# Mutating a minibinder against a bacterial DNA lyase

The target is the DNA-(apurinic or apyrimidinic site) lyase of a Dehalococcoidia bacterium, a type of repair enzyme that cuts DNA where a base is missing.

Target sequence, possibly a single domain of the protein: MGVIWLVEDAEAVVGKLGPEPLSESFTPHVMARRLSRHHIPVKAALIDQSIIAGIGNMYADEALFAAGIHPLRKADTLSVKEIQKLYRSIREVLSSAIASKGASVDTYVRPEGQLGRAQLDFRVAHREGQSCPLCSTRIKRIVVRNRGSYFCPNCQAL

Starting minibinder, 75 residues: GKRIVILQMDGVKDEEILKKLYDEFKKKLKELRKELGLEVDEVYIIPEDPDLNKTYEELKKEFDKLFEEFKKQLQ

Co-folded model of the target and the binder:
Amino acid sequence: MGVIWLVEDAEAVVGKLGPEPLSESFTPHVMARRLSRHHIPVKAALIDQSIIAGIGNMYADEALFAAGIHPLRKADTLSVKEIQKLYRSIREVLSSAIASKGASVDTYVRPEGQLGRAQLDFRVAHREGQSCPLCSTRIKRIVVRNRGSYFCPNCQAL
Amino acid sequence: GKRIVILQMDGVKDEEILKKLYDEFKKKLKELRKELGLEVDEVYIIPEDPDLNKTYEELKKEFDKLFEEFKKQLQ
């Protein structure tokens, strides 16, 4: 799965050429309405491009961690408060990834380079067995829709 | 403002493949600049889910589809 983003400055999406959650038309009410139609794990709903366009697998994990929501929570069971928190977390995670991309070019040019710096700032994604940055509980990995899903079982209780 | 184009793509398993995709992406964007006048200041790739472990050939095929759709949306 993939997507190409066209962004002006780190915070602006150009038309339909960026992640939908960063567009002005994507509000907490829009997100709530779309999620309420689906009785599936919220992680599965977030990465389904037909429900919300532009959230990748690892960024969904980061947003759910920031919001304190378990990936197996059913999308249609989120409270108004949880929706607001998840909305802000999604926008923050995507905006932060865009803002930190400047180091990605340096990584390509340097022989000992790492993948883009946005990946280096992940709090849960691909960190199975490592300590949660908030509570030190070991990060867990489960499979949702044939994709790895990483979360802190203490911060993101079911 | 700065125009930034980002490719987000699953299955990129290592740096060698990432570099090949980046070179191809930049080449395509240069062609698009000549064709449509799109000025791009920065180009990045965000690799996701390396566990899918796709070959460059598989990634190139998917990238070509994504780029064609991107080009259509600019027109």
């Amino acid at each position: 799965m993939g997507v190409i983003w066209l962004v002006e400055d780190a915070e602006a999406v150009v038309g339909k050429l960026g992640p939908e959650p960063l567009s002005e038309s994507f509000t907490p009410h829009v997100m709530a309405r779309r999620l309420s139609r689906h009785h599936i794990p919220v992680k599965a709903a977030l990465i389904d491009q037909s429900i919300i366009a532009g959230i990748g697998n690892m960024y969904a994990d980061e947003a759910l961690f920031a919001a304190g929501i378990h990936p197996l929570r059913k999308a249609d069971t989120l409270s108004v408060k949880e929706i607001q928190k998840l909305y802000r977390s999604i926008r923050e995670v995507l905006s932060s990834a865009i803002a930190s991309k400047g180091a990605s070019v340096d990584t390509y040019v340097r022989p000992e380079g790492q993948l883009g710096r946005a990946q280096l700032d992940f709090r849960v994604a691909h960190r199975e067995g490592q300590s949660c940055p908030l509570c030190s509980t070991r990060i867990k990995r489960i499979v949702v829709r044939n994709r790895g899903s990483y979360f802190c079982p203490n911060c993101q209780a079911l | 403002g700065k125009r930034i184009v980002i490719l987000q793509m699953d299955g990129v398993k290592d740096e060698e493949i990432l570099k090949k995709l980046y070179d191809e992406f930049k080449k395509k964007l240069k062609e698009l600049r000549k064709e449509l006048g799109l000025e791009v200041d920065e180009v990045y790739i965000i690799p996701e889910d390396p566990d899918l472990n796709k070959t460059y050939e598989e990634l190139k095929k998917e990238f070509d589809k994504l780029f064609e759709e991107f080009k259509k949306q600019l027109q």

The site centers on the target's N-terminal segment, Met1 to Ala10, much of which forms a strand. Nearby on the target are Leu17, the stretch from Gly54 to Tyr59 where a loop enters a helix, a helix bearing Ile98 and Lys101, and the basic residues Arg141 and Arg147. The binder pairs its first strand with the target's strand and makes further contacts through a second strand, two helices and its loops.

All structures and effects on binding here are computed, not measured, and may be mistaken. Each mutant is made from, and compared with, the best design so far, called the incumbent.

## Glu48Phe

Predicted binding strength for the Glu48Phe mutant is lower than for the incumbent. Glu48, in a binder loop, lies against target residues Gly56 to Tyr59 and hydrogen-bonds to the backbone of Asn57 and Met58. A carboxylate suits the start of a helix, where backbone NH groups lack partners. Phenylalanine cannot take on that role, which is the likely problem, although the mutant's pose is too uncertain to show it.

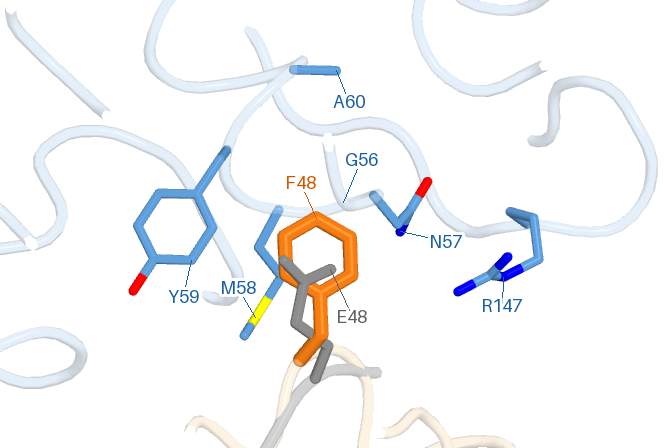
Glu48Phe laid onto the earlier design's pose, with the old side chain gray, the new one orange, and target residues including Gly56 to Tyr59 blue. In every panel, a dashed line is a polar contact in that particular model; some don't hold up in repeat predictions, and the text doesn't count them.

## Asp10Glu

Once Asp10Glu is made, the binder is expected to grip the target about as tightly as the incumbent does. Either acid in this loop hydrogen-bonds to and rests against target Met1, and forms a salt bridge with target Arg147, so the extra methylene appears to be tolerated. Elsewhere, binder Pro50 gains contact with target Met58, while binder Asp49 stops packing against Arg147. Asp10 stays.

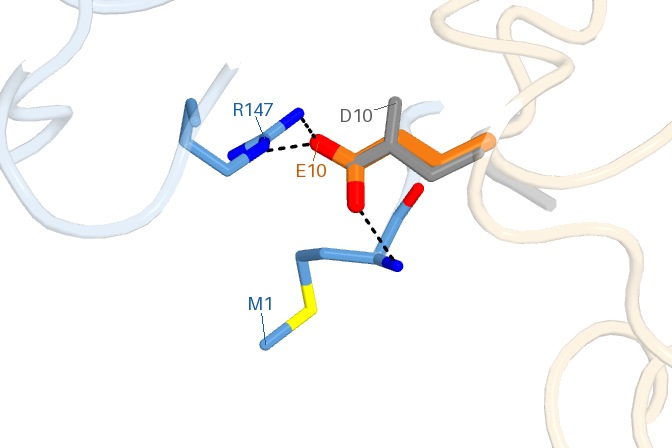
Asp10Glu beside target Met1 and Arg147.

## Tyr22Leu

Modelled against the target, Tyr22Leu shows essentially no change in affinity. Tyr22, on the binder's first helix, only grazes target Val105, and leucine makes no lasting contact, so there is probably little to lose here. Binder Gln8 also stops packing against target Val3, at no evident cost. The mutation is not kept.

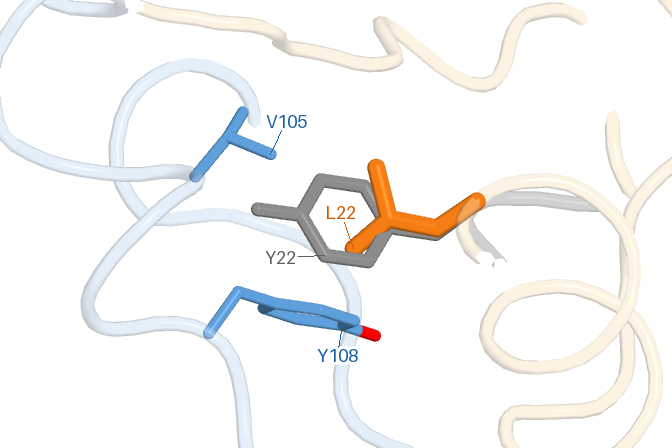
Tyr22Leu with target Val105 and Tyr108.

## Tyr44Phe

The predicted effect of Tyr44Phe is to weaken binding. Tyr44, on the binder's second strand, lies across target Lys101, Gly102, Ser104 and Val105. With phenylalanine, the binder cannot be placed reliably. Only the hydroxyl is removed, which suggests that a polar tip matters, but it has no hydrogen bond to the target in the incumbent, so the contacts leave the loss unexplained.

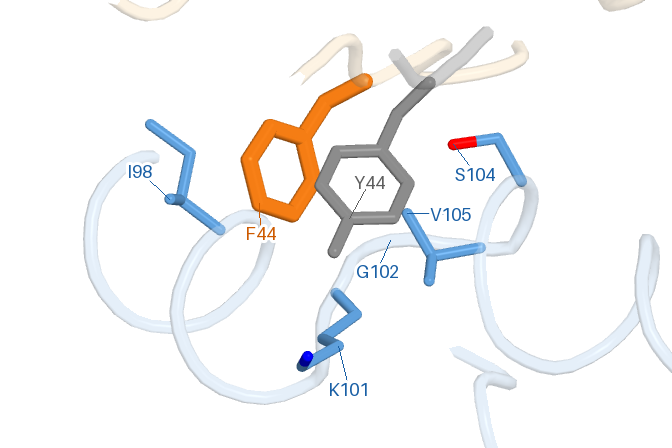
Tyr44Phe with target Ile98, Lys101, Gly102, Ser104 and Val105.

## Phe70Asn

Computed binding for Phe70Asn seems weaker than for the incumbent. Phe70 projects from the binder's second helix onto a hydrophobic patch formed by target Ile4, Leu6 and Leu17. The mutant complex is poorly defined, but a small polar amide would presumably cover this patch badly and be costly to bury.

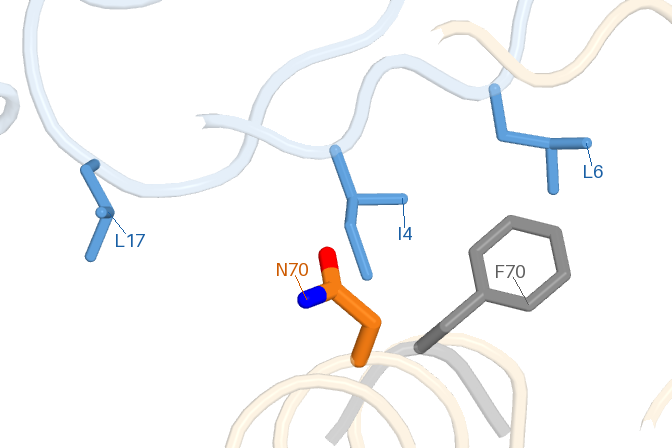
Phe70Asn with target Ile4, Leu6 and Leu17.

## Ile4Met

With Ile4Met in place, the binder is predicted to hold the target about as firmly as before. Binder residue 4, on the first strand, shares a backbone hydrogen bond with target Val7. Methionine preserves it and adds packing against Val7, while binder Arg3 picks up target Leu6. Added contacts need not mean a better design, and the incumbent stands.

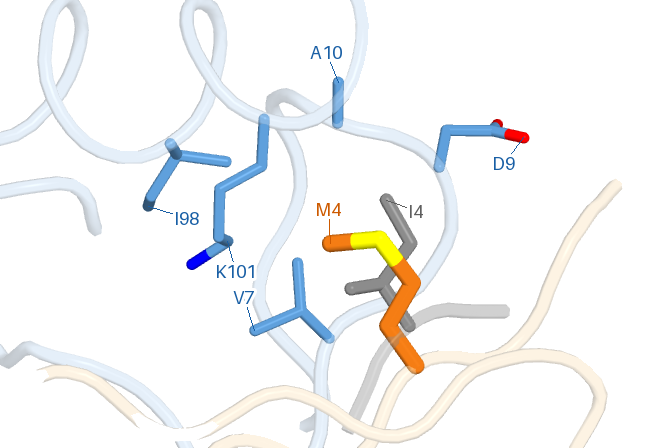
Binder Ile4Met with target Val7, Asp9, Ala10, Ile98 and Lys101.

## Ile4Thr

For Ile4Thr, the prediction is no appreciable change in affinity. Threonine, branched like isoleucine and comfortable in strands, keeps the backbone bond to target Val7, although binder Asp49 loses its hydrogen bond to target Asn57. Since isoleucine, methionine and threonine fare alike, this position probably contributes mainly through its backbone. Isoleucine is retained.

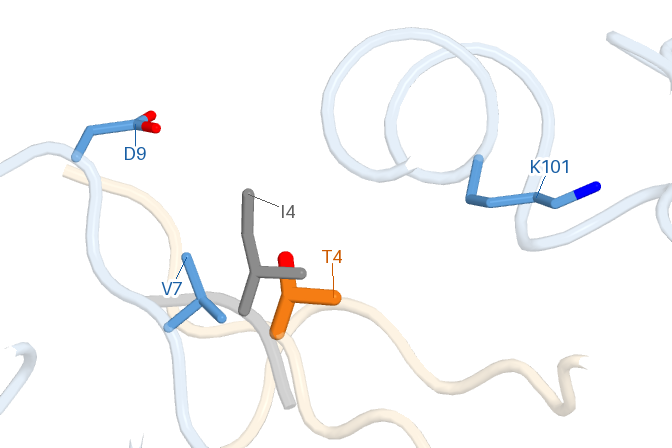
Binder Ile4Thr with target Val7, Asp9 and Lys101.

## Glu48His

What Glu48His does to modelled binding is weaken it. Glutamate's bonds to the backbone of target Asn57 and Met58 give way to an uncertain arrangement. Histidine can form hydrogen bonds, so polarity alone seems insufficient here. Its ring has neither the negative charge nor the geometry of a carboxylate.

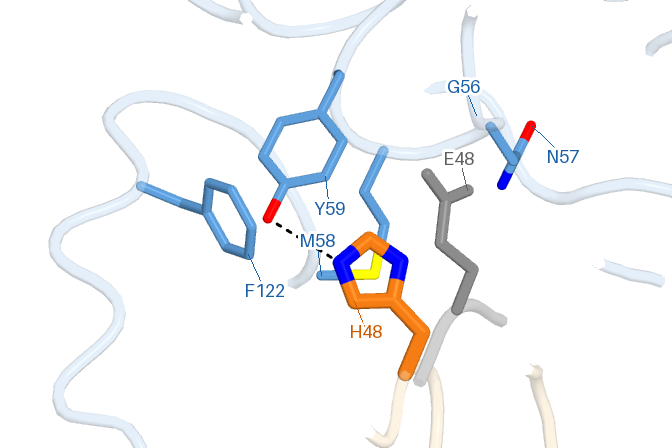
Glu48His with target Gly56 to Tyr59 and Phe122.

## Glu48Val

Binding strength for Glu48Val is predicted to fall below the incumbent's. No dependable pose emerges, but valine is short and nonpolar, with nothing to offer the target backbone groups that glutamate engages. Its result also argues that excess bulk is not the sole problem with substitutions here.

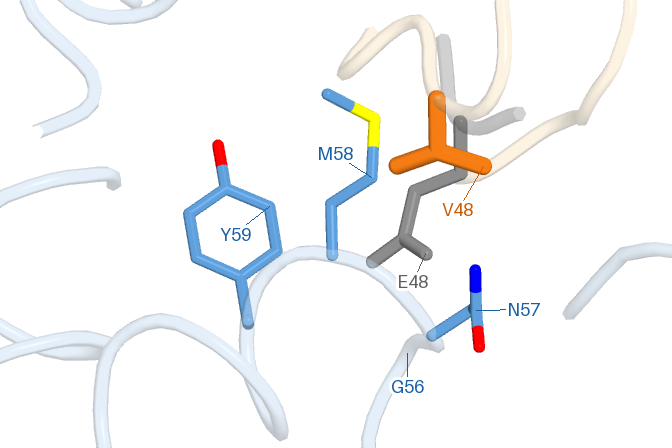
Glu48Val with target Gly56, Asn57, Met58 and Tyr59.

## Phe70Gln

Once Phe70Gln is made, the binder is expected to grip more loosely than the incumbent does. Phenylalanine's packing against target Ile4, Leu6 and Leu17 has no trustworthy counterpart in the mutant. Glutamine reaches farther than asparagine, yet extra length apparently cannot make an amide suit this greasy surface.

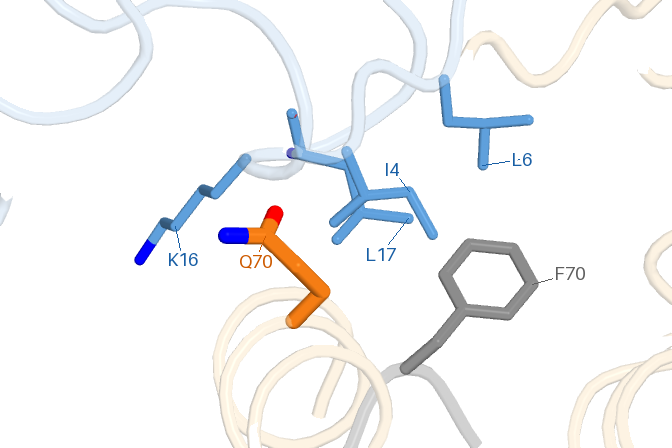
Phe70Gln with target Ile4, Leu6, Lys16 and Leu17.

## Gln8Tyr

Modelled against the target, Gln8Tyr brings a large gain in affinity. Gln8, on the binder's first strand, shares a backbone hydrogen bond with target Val3 and touches Val3 and Tyr59. Tyrosine keeps these interactions, extends its packing to target Met1, Trp5 and Gly56, and hydrogen-bonds to the Gly56 backbone. The ring plausibly fills space among the target's aromatic residues while its hydroxyl anchors the tip.

Elsewhere, binder Ile46 gains target Ala97 and Ile98, binder Ile4 gains target Asp9, and binder Leu7 loses target Ile4. This mutant becomes the incumbent.

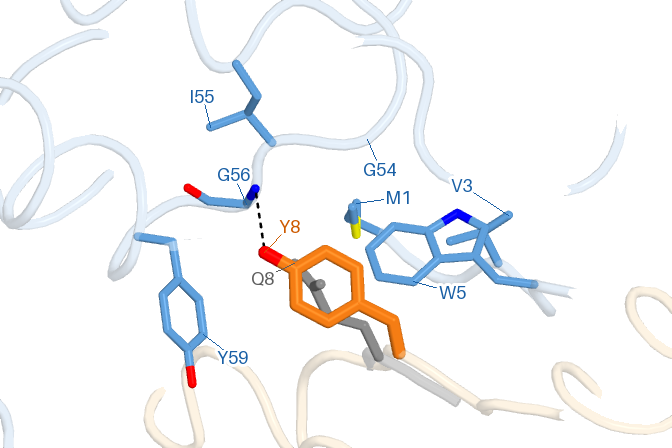
Gln8Tyr with target Met1, Val3, Trp5, Gly56 and Tyr59.

## Phe70Leu

Phe70Leu is predicted to weaken binding greatly relative to the new incumbent. Leucine is hydrophobic, yet it too leaves the binder without a well-defined placement. Taken with the asparagine and glutamine mutants, this suggests that the patch around target Ile4 needs the size or flat shape of a ring as well as nonpolar character.

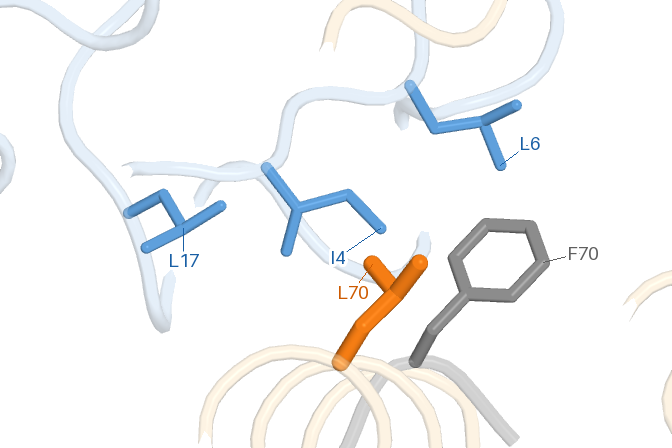
Phe70Leu with target Ile4, Leu6 and Leu17.

## Tyr8Met

Computed binding strength for Tyr8Met is far lower than for the incumbent. Methionine keeps the backbone bond to target Val3 and still touches Trp5 and Tyr59, but gives up packing against Met1, Val3 and Gly56, along with the hydrogen bond to Gly56. Binder Ile46 also loses target Ala97 and Ile98, and binder Leu66 loses target Val3. A flexible nonpolar chain appears to be a poor substitute for a rigid ring with a hydroxyl.

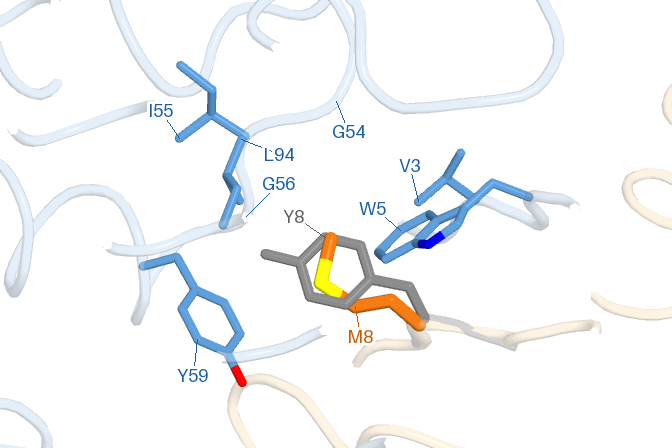
Tyr8Met with target Val3, Trp5, Gly56 and Tyr59.

## Glu48Ile

With Glu48Ile, the binder is expected to hold the target much more loosely. In the incumbent, Glu48 hydrogen-bonds to the backbone of target Asn57, Met58 and now Tyr59. Isoleucine's side chain can form no such bonds, and the mutant's position on the target is unresolved. Like phenylalanine, histidine and valine, it probably suffers from lacking the carboxylate.

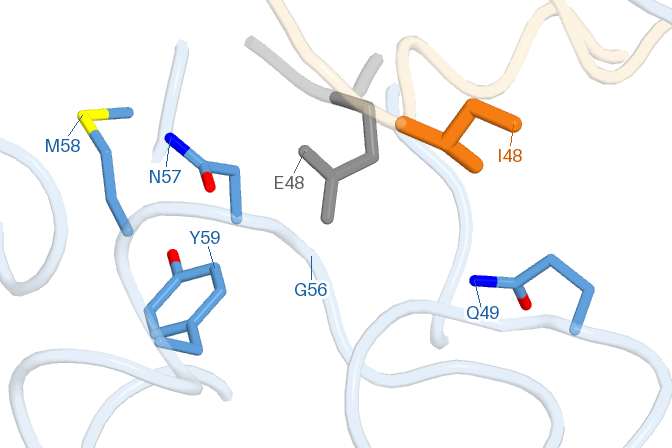
Glu48Ile with target Gln49 and Gly56 to Tyr59.

## Lys26Asp

For Lys26Asp, the prediction is a gain in affinity. Neither residue at this position on the binder's first helix contacts the target consistently. Elsewhere, binder Tyr44 gains a hydrogen bond to the backbone of target Ile98, and binder Ile4 loses its packing against target Asp9. The charge reversal might act through long-range electrostatics or a small shift in the binder, but the contacts do not establish a cause. Asp26 joins Tyr8 in the incumbent.

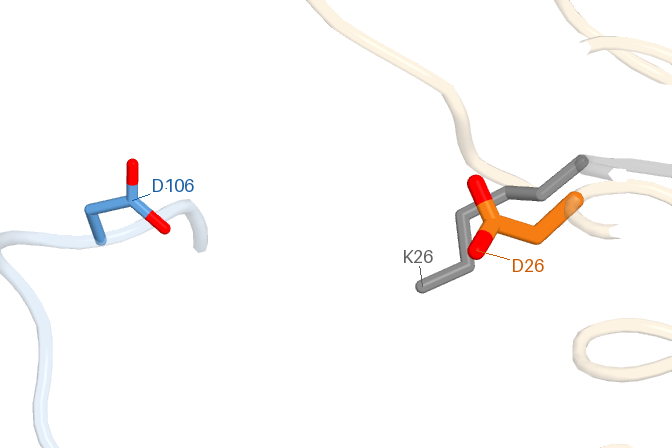
Lys26Asp with target Asp106.

## Phe25Tyr

The computed effect of Phe25Tyr is to weaken binding sharply. Phe25, on the binder's first helix, rests against target Ile4, whereas the mutant yields no reliable complex. The added hydroxyl may crowd its neighbors or be buried without a hydrogen-bonding partner.

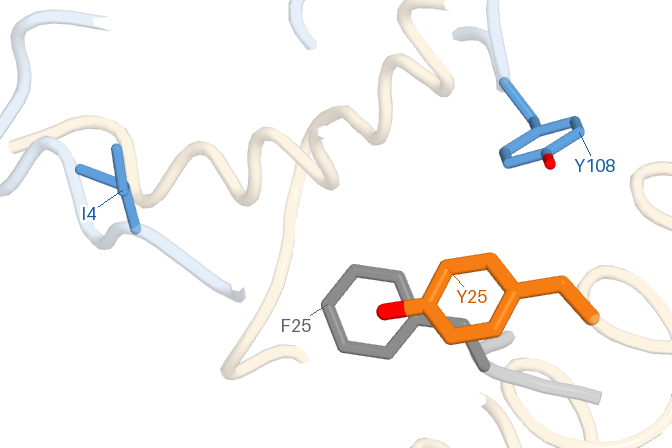
Phe25Tyr with target Ile4 and Tyr108.

## Leu66Arg

Predicted binding for Leu66Arg is far weaker than for the incumbent. Leu66, on the binder's second helix, covers target Gly2, Val3 and Ile4. Where arginine would sit is unclear, but a long charged side chain is likely to disrupt this close, nonpolar packing beside the paired strands.

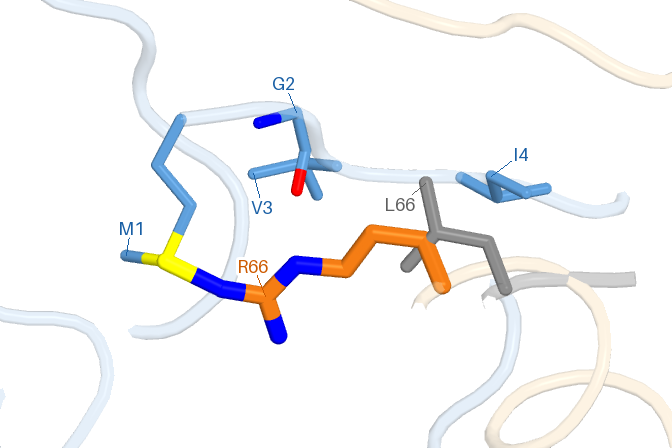
Leu66Arg with target Met1, Gly2, Val3 and Ile4.

## Tyr8Lys

Once Tyr8Lys is made, the binder's modelled grip is far looser than the incumbent's. Tyr8 packs against target Val3, Trp5, Gly56 and Tyr59 and bonds to the Gly56 backbone, while the lysine mutant cannot be positioned with confidence. Lysine has length but no flat face, and would probably bring a charge into largely nonpolar surroundings. Tyr8 stays.

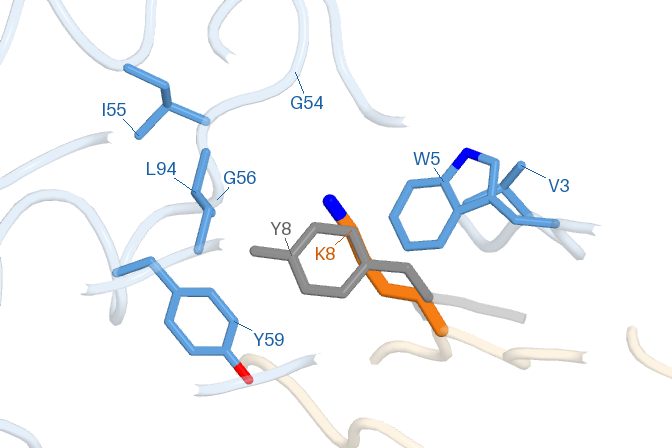
Tyr8Lys with target Val3, Trp5, Gly56 and Tyr59.

## Gln8Tyr/Lys26Asp and what the target wants

The best design overall carries Gln8Tyr/Lys26Asp and is predicted to bind far better than the starting design, with a confidently modelled interface.

Final sequence: GKRIVILYMDGVKDEEILKKLYDEFDKKLKELRKELGLEVDEVYIIPEDPDLNKTYEELKKEFDKLFEEFKKQLQ

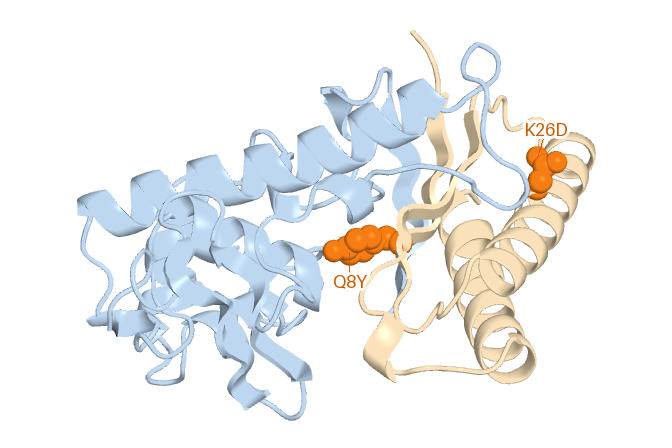
The whole final complex, with the target pale blue, the binder pale orange, and the side chains changed by Gln8Tyr/Lys26Asp as orange spheres.

The predictions favor a binder whose backbone, at positions 2, 4, 6, 8 and 10, pairs with the target's N-terminal segment. Position 8 does best with tyrosine, which packs against target Trp5 and Tyr59 and reaches the Gly56 backbone. Glutamine, methionine and lysine all fare much worse. Binder position 48 favors glutamate facing the backbone of target Asn57 to Tyr59, and none of the aromatic or branched replacements tried matches it.

Around target Ile4, the predictions favor closely fitted nonpolar side chains on the binder: Phe25, Leu66 and Phe70. Polar or charged groups are best avoided there, as is shrinking position 70 to leucine. Binder position 44 prefers tyrosine to phenylalanine, the reverse of position 25, so the value of a hydroxyl depends on its surroundings. Aspartate is preferred to lysine at binder position 26, for uncertain reasons, while positions 4, 10 and 22 tolerate the substitutions tried without benefiting from them.